# Minibinder design against a Variovorax LprI-domain protein

The target is a lysozyme inhibitor LprI N-terminal domain-containing protein from Variovorax.

Target sequence: MQSTRNKQRKRWLCAAILTMACLHSAAADEESVRELAEASQVMLNDLASQVIDLRAMADRKAFDTVTKTLEKQAGQWPVETDATEKYRPCKHALERALQLARLTHAKATATKAAPPPDEKEWLGEHAKLTDRRAVCERVLRHPLVRAS

Starting binder: SEVKDIILHMVNIVKNQALPPEVDEKDAEAFIDNLSDQLSEAEDENGEISVDKAFAVLRETIRKDGTPFAARVMRIILA

Computed backbone of the complex, before any changes:
Amino acid sequence: MQSTRNKQRKRWLCAAILTMACLHSAAADEESVRELAEASQVMLNDLASQVIDLRAMADRKAFDTVTKTLEKQAGQWPVETDATEKYRPCKHALERALQLARLTHAKATATKAAPPPDEKEWLGEHAKLTDRRAVCERVLRHPLVRAS
Amino acid sequence: SEVKDIILHMVNIVKNQALPPEVDEKDAEAFIDNLSDQLSEAEDENGEISVDKAFAVLRETIRKDGTPFAARVMRIILA
Repeated sequence: MQSTRNKQRKRWLCAAILTMACLHSAAADEESVRELAEASQVMLNDLASQVIDLRAMADRKAFDTVTKTLEKQAGQWPVETDATEKYRPCKHALERALQLARLTHAKATATKAAPPPDEKEWLGEHAKLTDRRAVCERVLRHPLVRAS
Repeated sequence: SEVKDIILHMVNIVKNQALPPEVDEKDAEAFIDNLSDQLSEAEDENGEISVDKAFAVLRETIRKDGTPFAARVMRIILA
């Protein structure tokens, strides 16, 4: 009889602790994703000129370093939640920078067998990066701008 | 030209993405009008411009303008 009552109290305490941990985890997830978004913005500011530079992206070593760095940063992002969705433009900007770096590399190293992307495709991808960087900056500056 | 239109589109993205308080919206509008004029002047008789030349026009427009909006264009598009 006493063992049964102690088990029910432990279940209720465990349920209360899990509920509070879930609420705390959601707030911590948002703060940790905001920090990740800030780190991603710093990386984009450091690399943006390189990802559009034909000479830089023609260099195999520089291209590998830039793309691996962008891939590693993007890979740190967790699965998106409603609480973290607003920072997602910063991850998308990393992915656009990675794609633009690949297009710039292809343009800089084009051969007869591997022709360059056309200039409209390259410019279009540059515009997509510009958009995602601009939205990333805005949400980090004013995280409640879209709230209503 | 398509090149001019895409560059103006990128600068309009910067203008339309919630400017910080120190950026005057009229300066952004004036920058875009001037950039449009400078790109049009740099187009050849067929209305064409190379990407390299269009970016050179953009960089020069930023340099001459000197406003906080121009600095923002430089940071987001070119740096």

All structures and shifts in binding described here are computed, not measured.

## The two helices beside target Thr130

With Ile13Tyr and Ile76Gln, predicted binding weakens sharply against the template, the best design so far, which remains the starting binder. Tyr13 still rests on target Thr130 and Asp131, and Gln76 keeps a backbone hydrogen bond to target Arg133. The losses lie nearby, including binder Arg75's salt bridge to target Glu137, which suggests that the new side chains unsettle their neighbours.

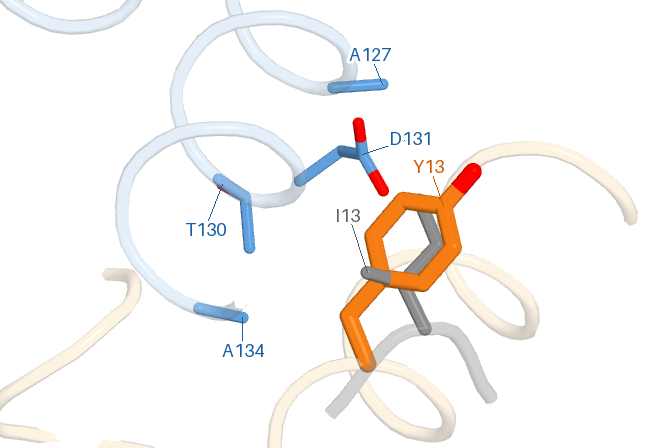
Ile13Tyr near target Thr130 and Asp131, with the old side chain gray, the new one orange and target residues blue. Each close-up shows one of several predicted models, with close polar atoms joined by dashes; only those that persist from model to model count as bonds in the text.

## The start of helix 1

The complex between the target and the Val3Ala, Ile6Leu variant is predicted to hold far less tightly than the template's. Both original side chains lie against target Leu123. The variant cannot be placed reliably, so damage to this hydrophobic patch is only an inference.

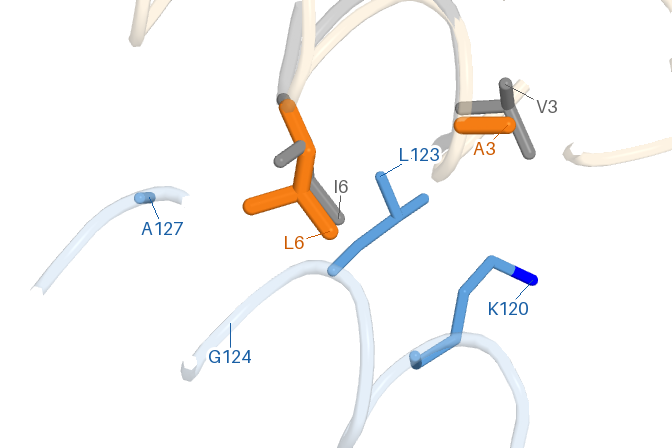
Val3Ala and Ile6Leu near target Lys120 and Leu123.

## The end of helix 1 and its loop

Ile13Met and Ala18Glu make modelled binding much weaker. Met13 keeps isoleucine's partners, while Glu18 trades packing on target Arg138 and a backbone hydrogen bond to target Arg141 for packing and a salt bridge with Arg141. A charge pair between flexible side chains may not repay the loss of alanine's close fit.

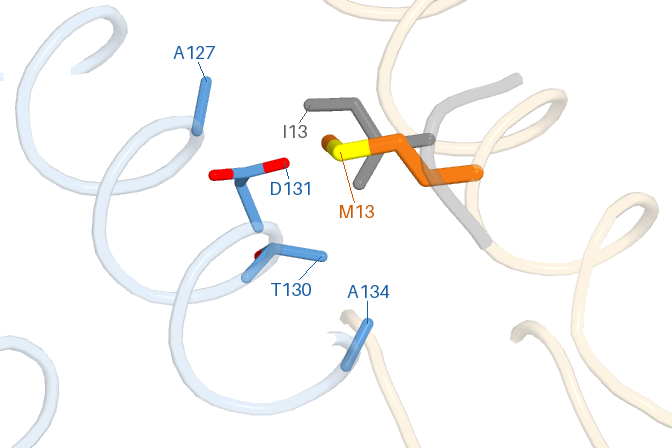
Ile13Met beside target Thr130 and Asp131.

With Val14Thr and Leu19Gly, computed binding falls steeply. The originals only graze target Thr130 and Arg141, and their replacements make no lasting contact. Yet the binder shifts and loses hydrogen bonds to target Arg138 and Arg141, so these hydrophobic side chains may support its own shape.

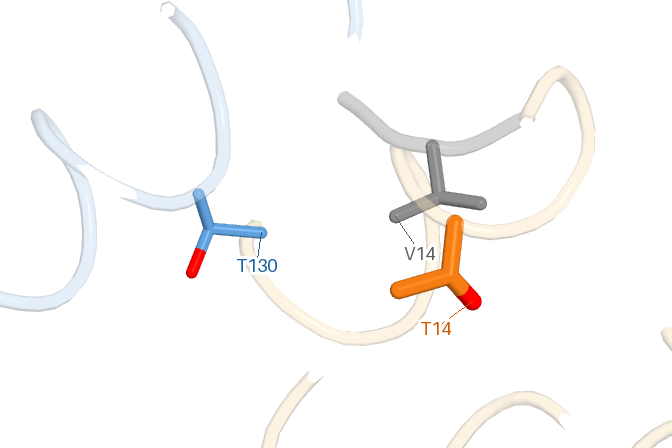
Val14Thr near target Thr130.

The Ile13Leu, Leu78Phe variant is predicted to bind more tightly than the template, and replaces it. Leu13 keeps target Asp131 but loses Thr130. On helix 4, Phe78 settles against target Ile52, which leucine only brushes. Added hydrophobic contact is a plausible cause, though neither change is tested alone.

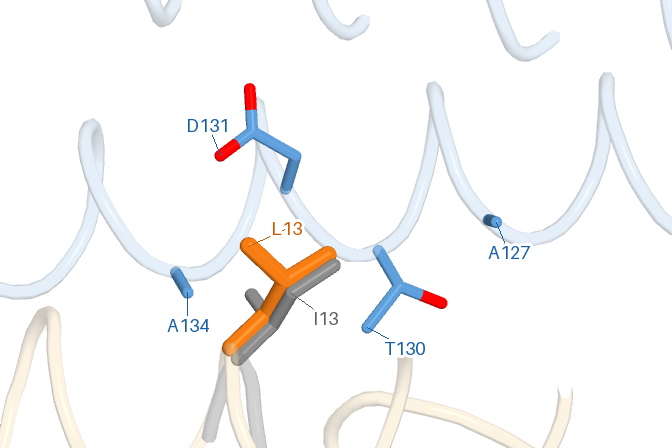
Ile13Leu beside target Thr130 and Asp131.

Ala18Gly and Pro21Met make predicted binding far weaker. Gly18 retains the backbone hydrogen bond to target Arg141 but has no methyl group to lay against target Arg138. Position 21 has no stable target partner before or after. Adding glycine and removing proline could both loosen the loop.

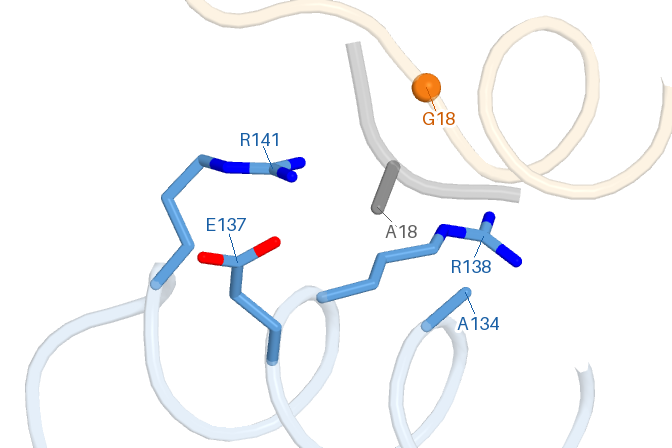
Ala18Gly near target Arg138 and Arg141.

With Leu13Ile and Gln17Glu, modelled binding improves, and both changes join Phe78 in the template. The restored Ile13 regains target Thr130. Glu17 gives up packing on target Ala134 but forms a salt bridge and a backbone hydrogen bond with target Arg138. These gains appear to outweigh placing an acid near target Asp131.

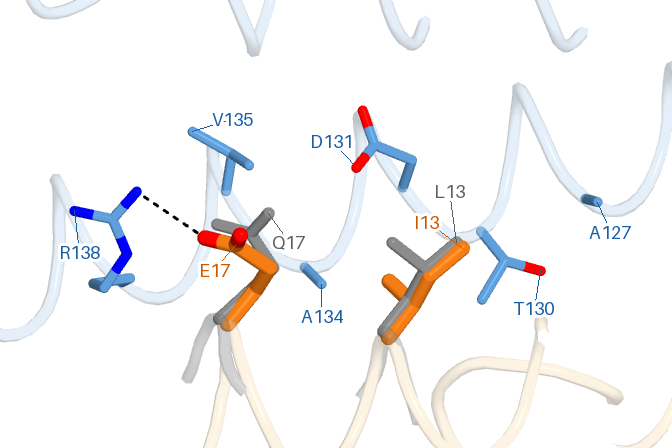
Gln17Glu and Leu13Ile among target Thr130, Asp131 and Arg138.

## The patch around target Trp122 and Leu123

The Val3Ala, Val51Ile variant is expected to bind far less tightly than the template. Position 3 merely skims target Leu123 either way. On helix 3, Ile51 keeps target Glu119 and Leu123 but loses Trp122. Its extra carbon may spoil a snug fit, although Val3Ala has now appeared in two large setbacks.

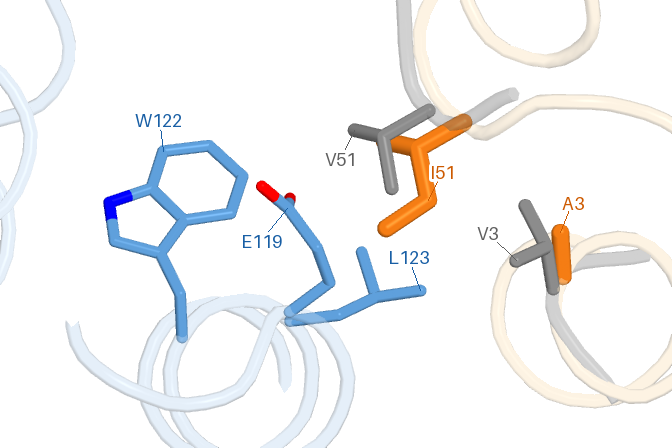
Val51Ile and Val3Ala with target Glu119, Trp122 and Leu123.

## The charged surface around target Glu137

Ile76Tyr and Phe78Tyr make computed binding much weaker. Tyr76 leaves target Thr130 to lie across Arg133, Ala134 and Glu137, hydrogen bonding to the last. Either ring at 78 now only grazes target Ile52. Binder Glu17 loses its backbone bond to target Arg138, and binder Pro20 leaves target Arg141, but the contacts do not clearly explain so large a drop.

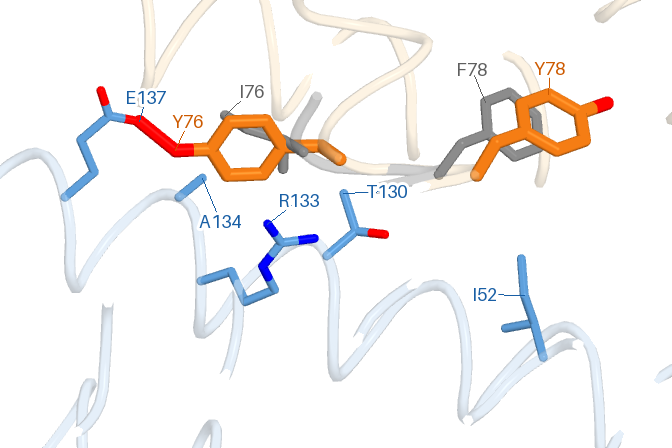
Ile76Tyr and Phe78Tyr with target Ile52, Arg133 and Glu137.

With Glu17Asp and Ile76Glu, predicted binding weakens. The shorter Asp17 keeps the salt bridge to target Arg138 but not the backbone bond. Glu76 loses isoleucine's contacts with target Thr130 and Arg133 and sits near target Glu137, where like charges probably repel.

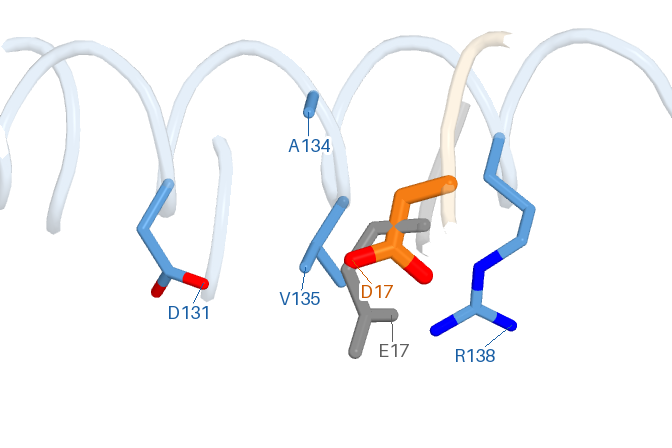
Glu17Asp near target Asp131, Ala134 and Arg138.

The Ile13Tyr, Glu17Met variant forms a far looser modelled complex than the template. Tyr13 loses target Thr130. Met17 touches target Ala134 and Glu137 but cannot form the salt bridge to Arg138, and the binder's loop lets go of target Arg141. This second setback with Tyr13 suggests that a large ring fits poorly there.

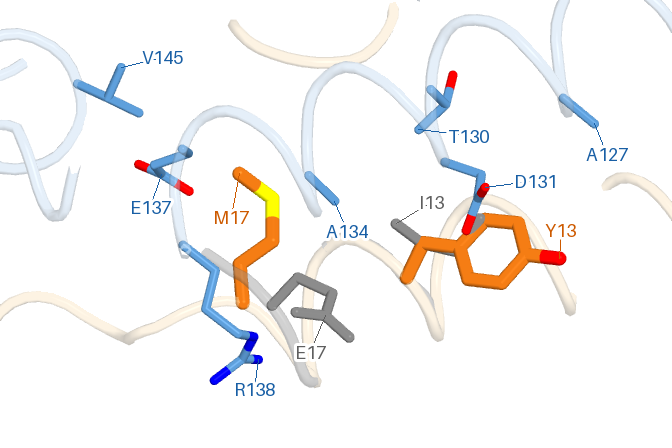
Glu17Met and Ile13Tyr near target Asp131, Ala134 and Glu137, with the old binder laid onto the new pose.

Arg72Asn and Ile76Phe make predicted binding stronger, and both enter the template. Asn72 has no lasting target contact, shedding both arginine's salt bridge to target Glu137 and its likely repulsion from target Arg141. Phe76 trades target Thr130 for a broad contact over Arg133, Ala134 and Glu137, keeping the backbone bond to Arg133. Tyrosine covers the same surface in a losing variant, so the difference may lie in its hydroxyl or in the accompanying changes.

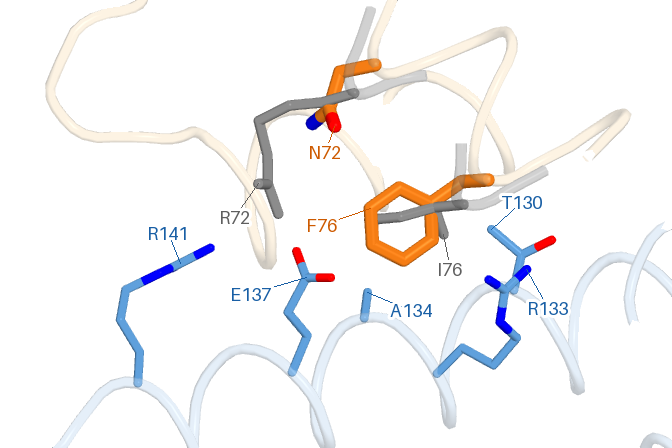
Ile76Phe and Arg72Asn with target Arg133, Glu137 and Arg141.

## The surface around target Leu123 and His126

With Val51His and Ile77Asn, computed binding weakens greatly. His51 still meets target Glu119, Trp122 and Leu123, but the backbone hydrogen bond to Glu119 disappears. So does the one from position 77 to target His126. Polar side chains may seat these helices less well than branched hydrophobic ones.

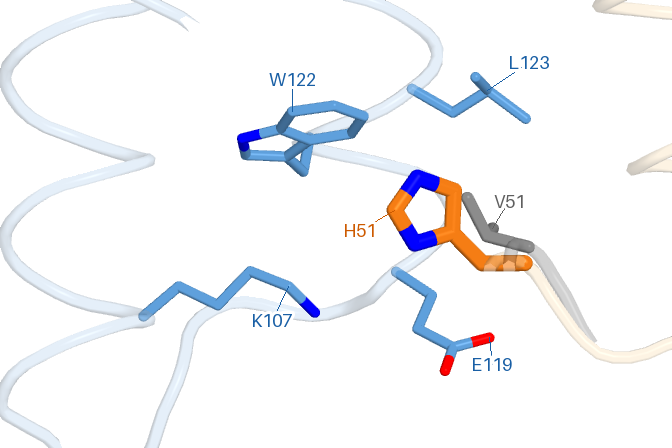
Val51His beside target Glu119, Trp122 and Leu123.

The Glu2Asp, Ile6Tyr variant is predicted to bind much less tightly than the template. Asp2 preserves the salt bridge to target Lys120. Tyr6 reaches beyond target Leu123 to Lys120 and Gly124, while binder Ile7 loses Leu123. The ring may win its contacts by crowding out a neighbour.

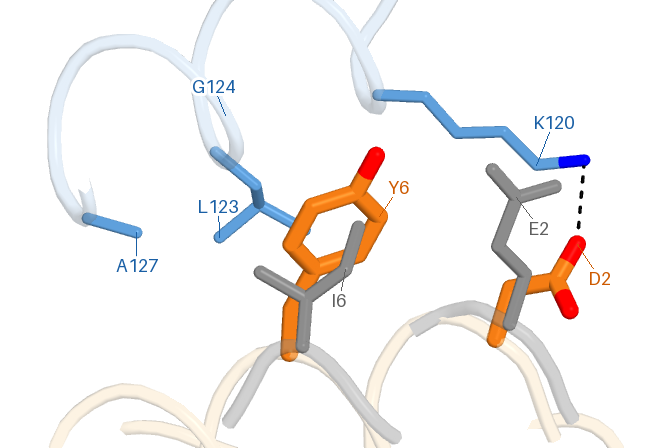
Ile6Tyr and Glu2Asp near target Lys120, Leu123 and Gly124.

Ile7Met and Ile77Phe make modelled binding weaker. Met7 loses isoleucine's hold on target Leu123, and Phe77 leans on target His126 in place of the backbone hydrogen bond. Compact isoleucines seem to fit better, though the cost cannot be divided between the sites.

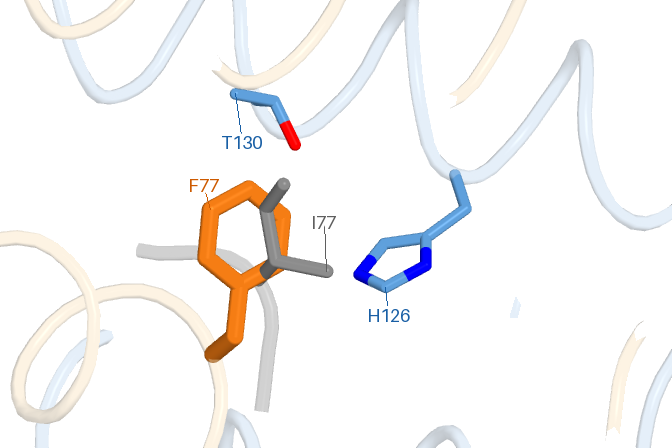
Ile77Phe beside target His126 and Thr130.

## The rim near target Asp131 and Arg138

With Glu17Gln and Leu19Gln, predicted binding declines. Neutral Gln17 exchanges the salt bridge to target Arg138 for a hydrogen bond to target Glu137. Gln19 contacts target Arg141 more fully than leucine does, apparently without making up the difference.

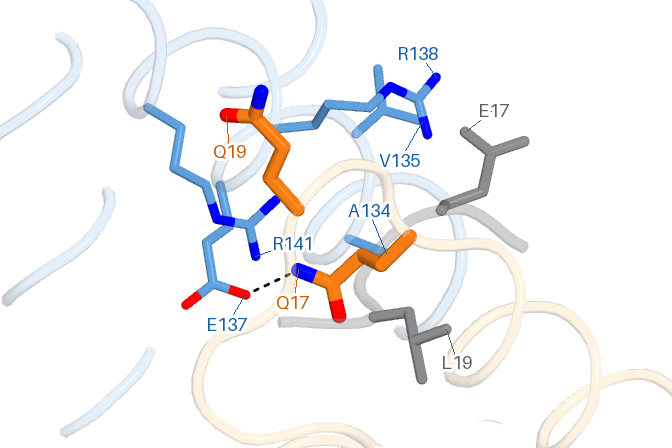
Glu17Gln and Leu19Gln near target Glu137, Arg138 and Arg141.

The Glu17Lys, Ala79Ser variant is expected to bind about as tightly as the template, which stays in place. Lys17 pairs with target Asp131 instead of Arg138, though close to the like charge of target Arg132. Ser79 adds a backbone hydrogen bond to target Arg133, where alanine makes only glancing contacts elsewhere. Position 17 may accept either charge, or Ser79 may offset a loss.

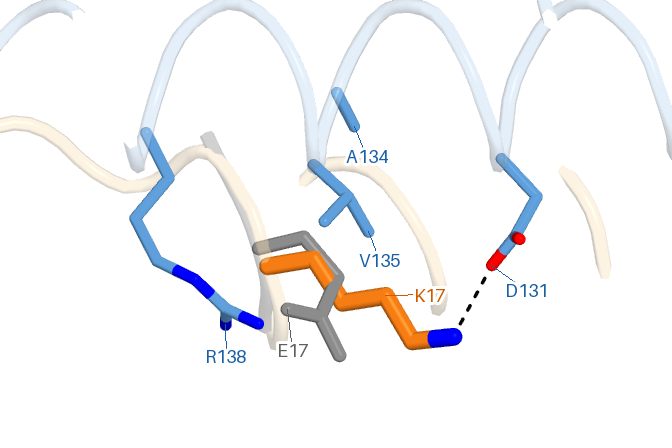
Glu17Lys near target Asp131 and Arg138.

## The middle of helix 1

Glu2Asp and Met10Asp make computed binding far weaker. Asp2 again keeps the salt bridge to target Lys120. Met10 lies against target His126 and Ala127, whereas Asp10 hydrogen bonds to His126 and Thr130, and binder Phe55 loses His126. The new bonds probably cannot pay for stripping water from a charge in the middle of the interface.

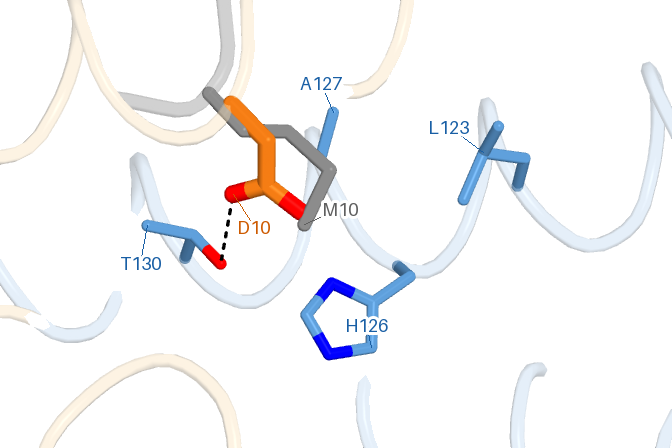
Met10Asp among target His126, Ala127 and Thr130.

## The whole interface

The best design carries Gln17Glu, Arg72Asn, Ile76Phe and Leu78Phe. It is predicted to bind far better than the starting binder, with a confidently modelled interface.

Final binder: SEVKDIILHMVNIVKNEALPPEVDEKDAEAFIDNLSDQLSEAEDENGEISVDKAFAVLRETIRKDGTPFAANVMRFIFA

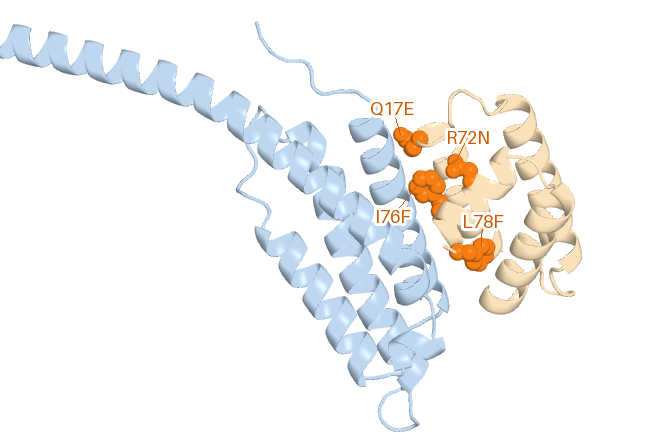
The final complex, with the target pale blue, the binder pale orange and side chains that differ from the start as orange spheres.

The predictions favor a hydrophobic binder face along the target helix from Glu119 to Arg141, with charge pairs at its edges. Because every variant has two changes, preferences at single positions are inferred. Binder Val3, Ile6, Ile7, Val51 and Phe55 surround target Leu123, with the last two also covering Trp122. Binder Met10 and Ile13 continue this face from target His126 to Asp131, and binder Ile77 holds a backbone bond to His126.

Further along, the favored design has a small alanine at 18 and phenylalanine at 76, over target Arg133, Ala134 and Glu137. Phe78 and neutral Asn72 accompany predicted gains, though neither is a firm contact in the final model. Binder Glu2, Glu17 and Arg75 pair with target Lys120, Arg138 and Glu137 respectively, and lysine remains a possible alternative at 17.

The predictions disfavor binder variants with tyrosine at 6, 13, 76 or 78, polar residues at 10, 51 or 77, or an acid at 76. They also discourage shrinking Val3, enlarging Val51 and putting glycine in the loop after helix 1. A new contact is not enough on its own, since several variants add one while disturbing their neighbours and are predicted to bind more weakly.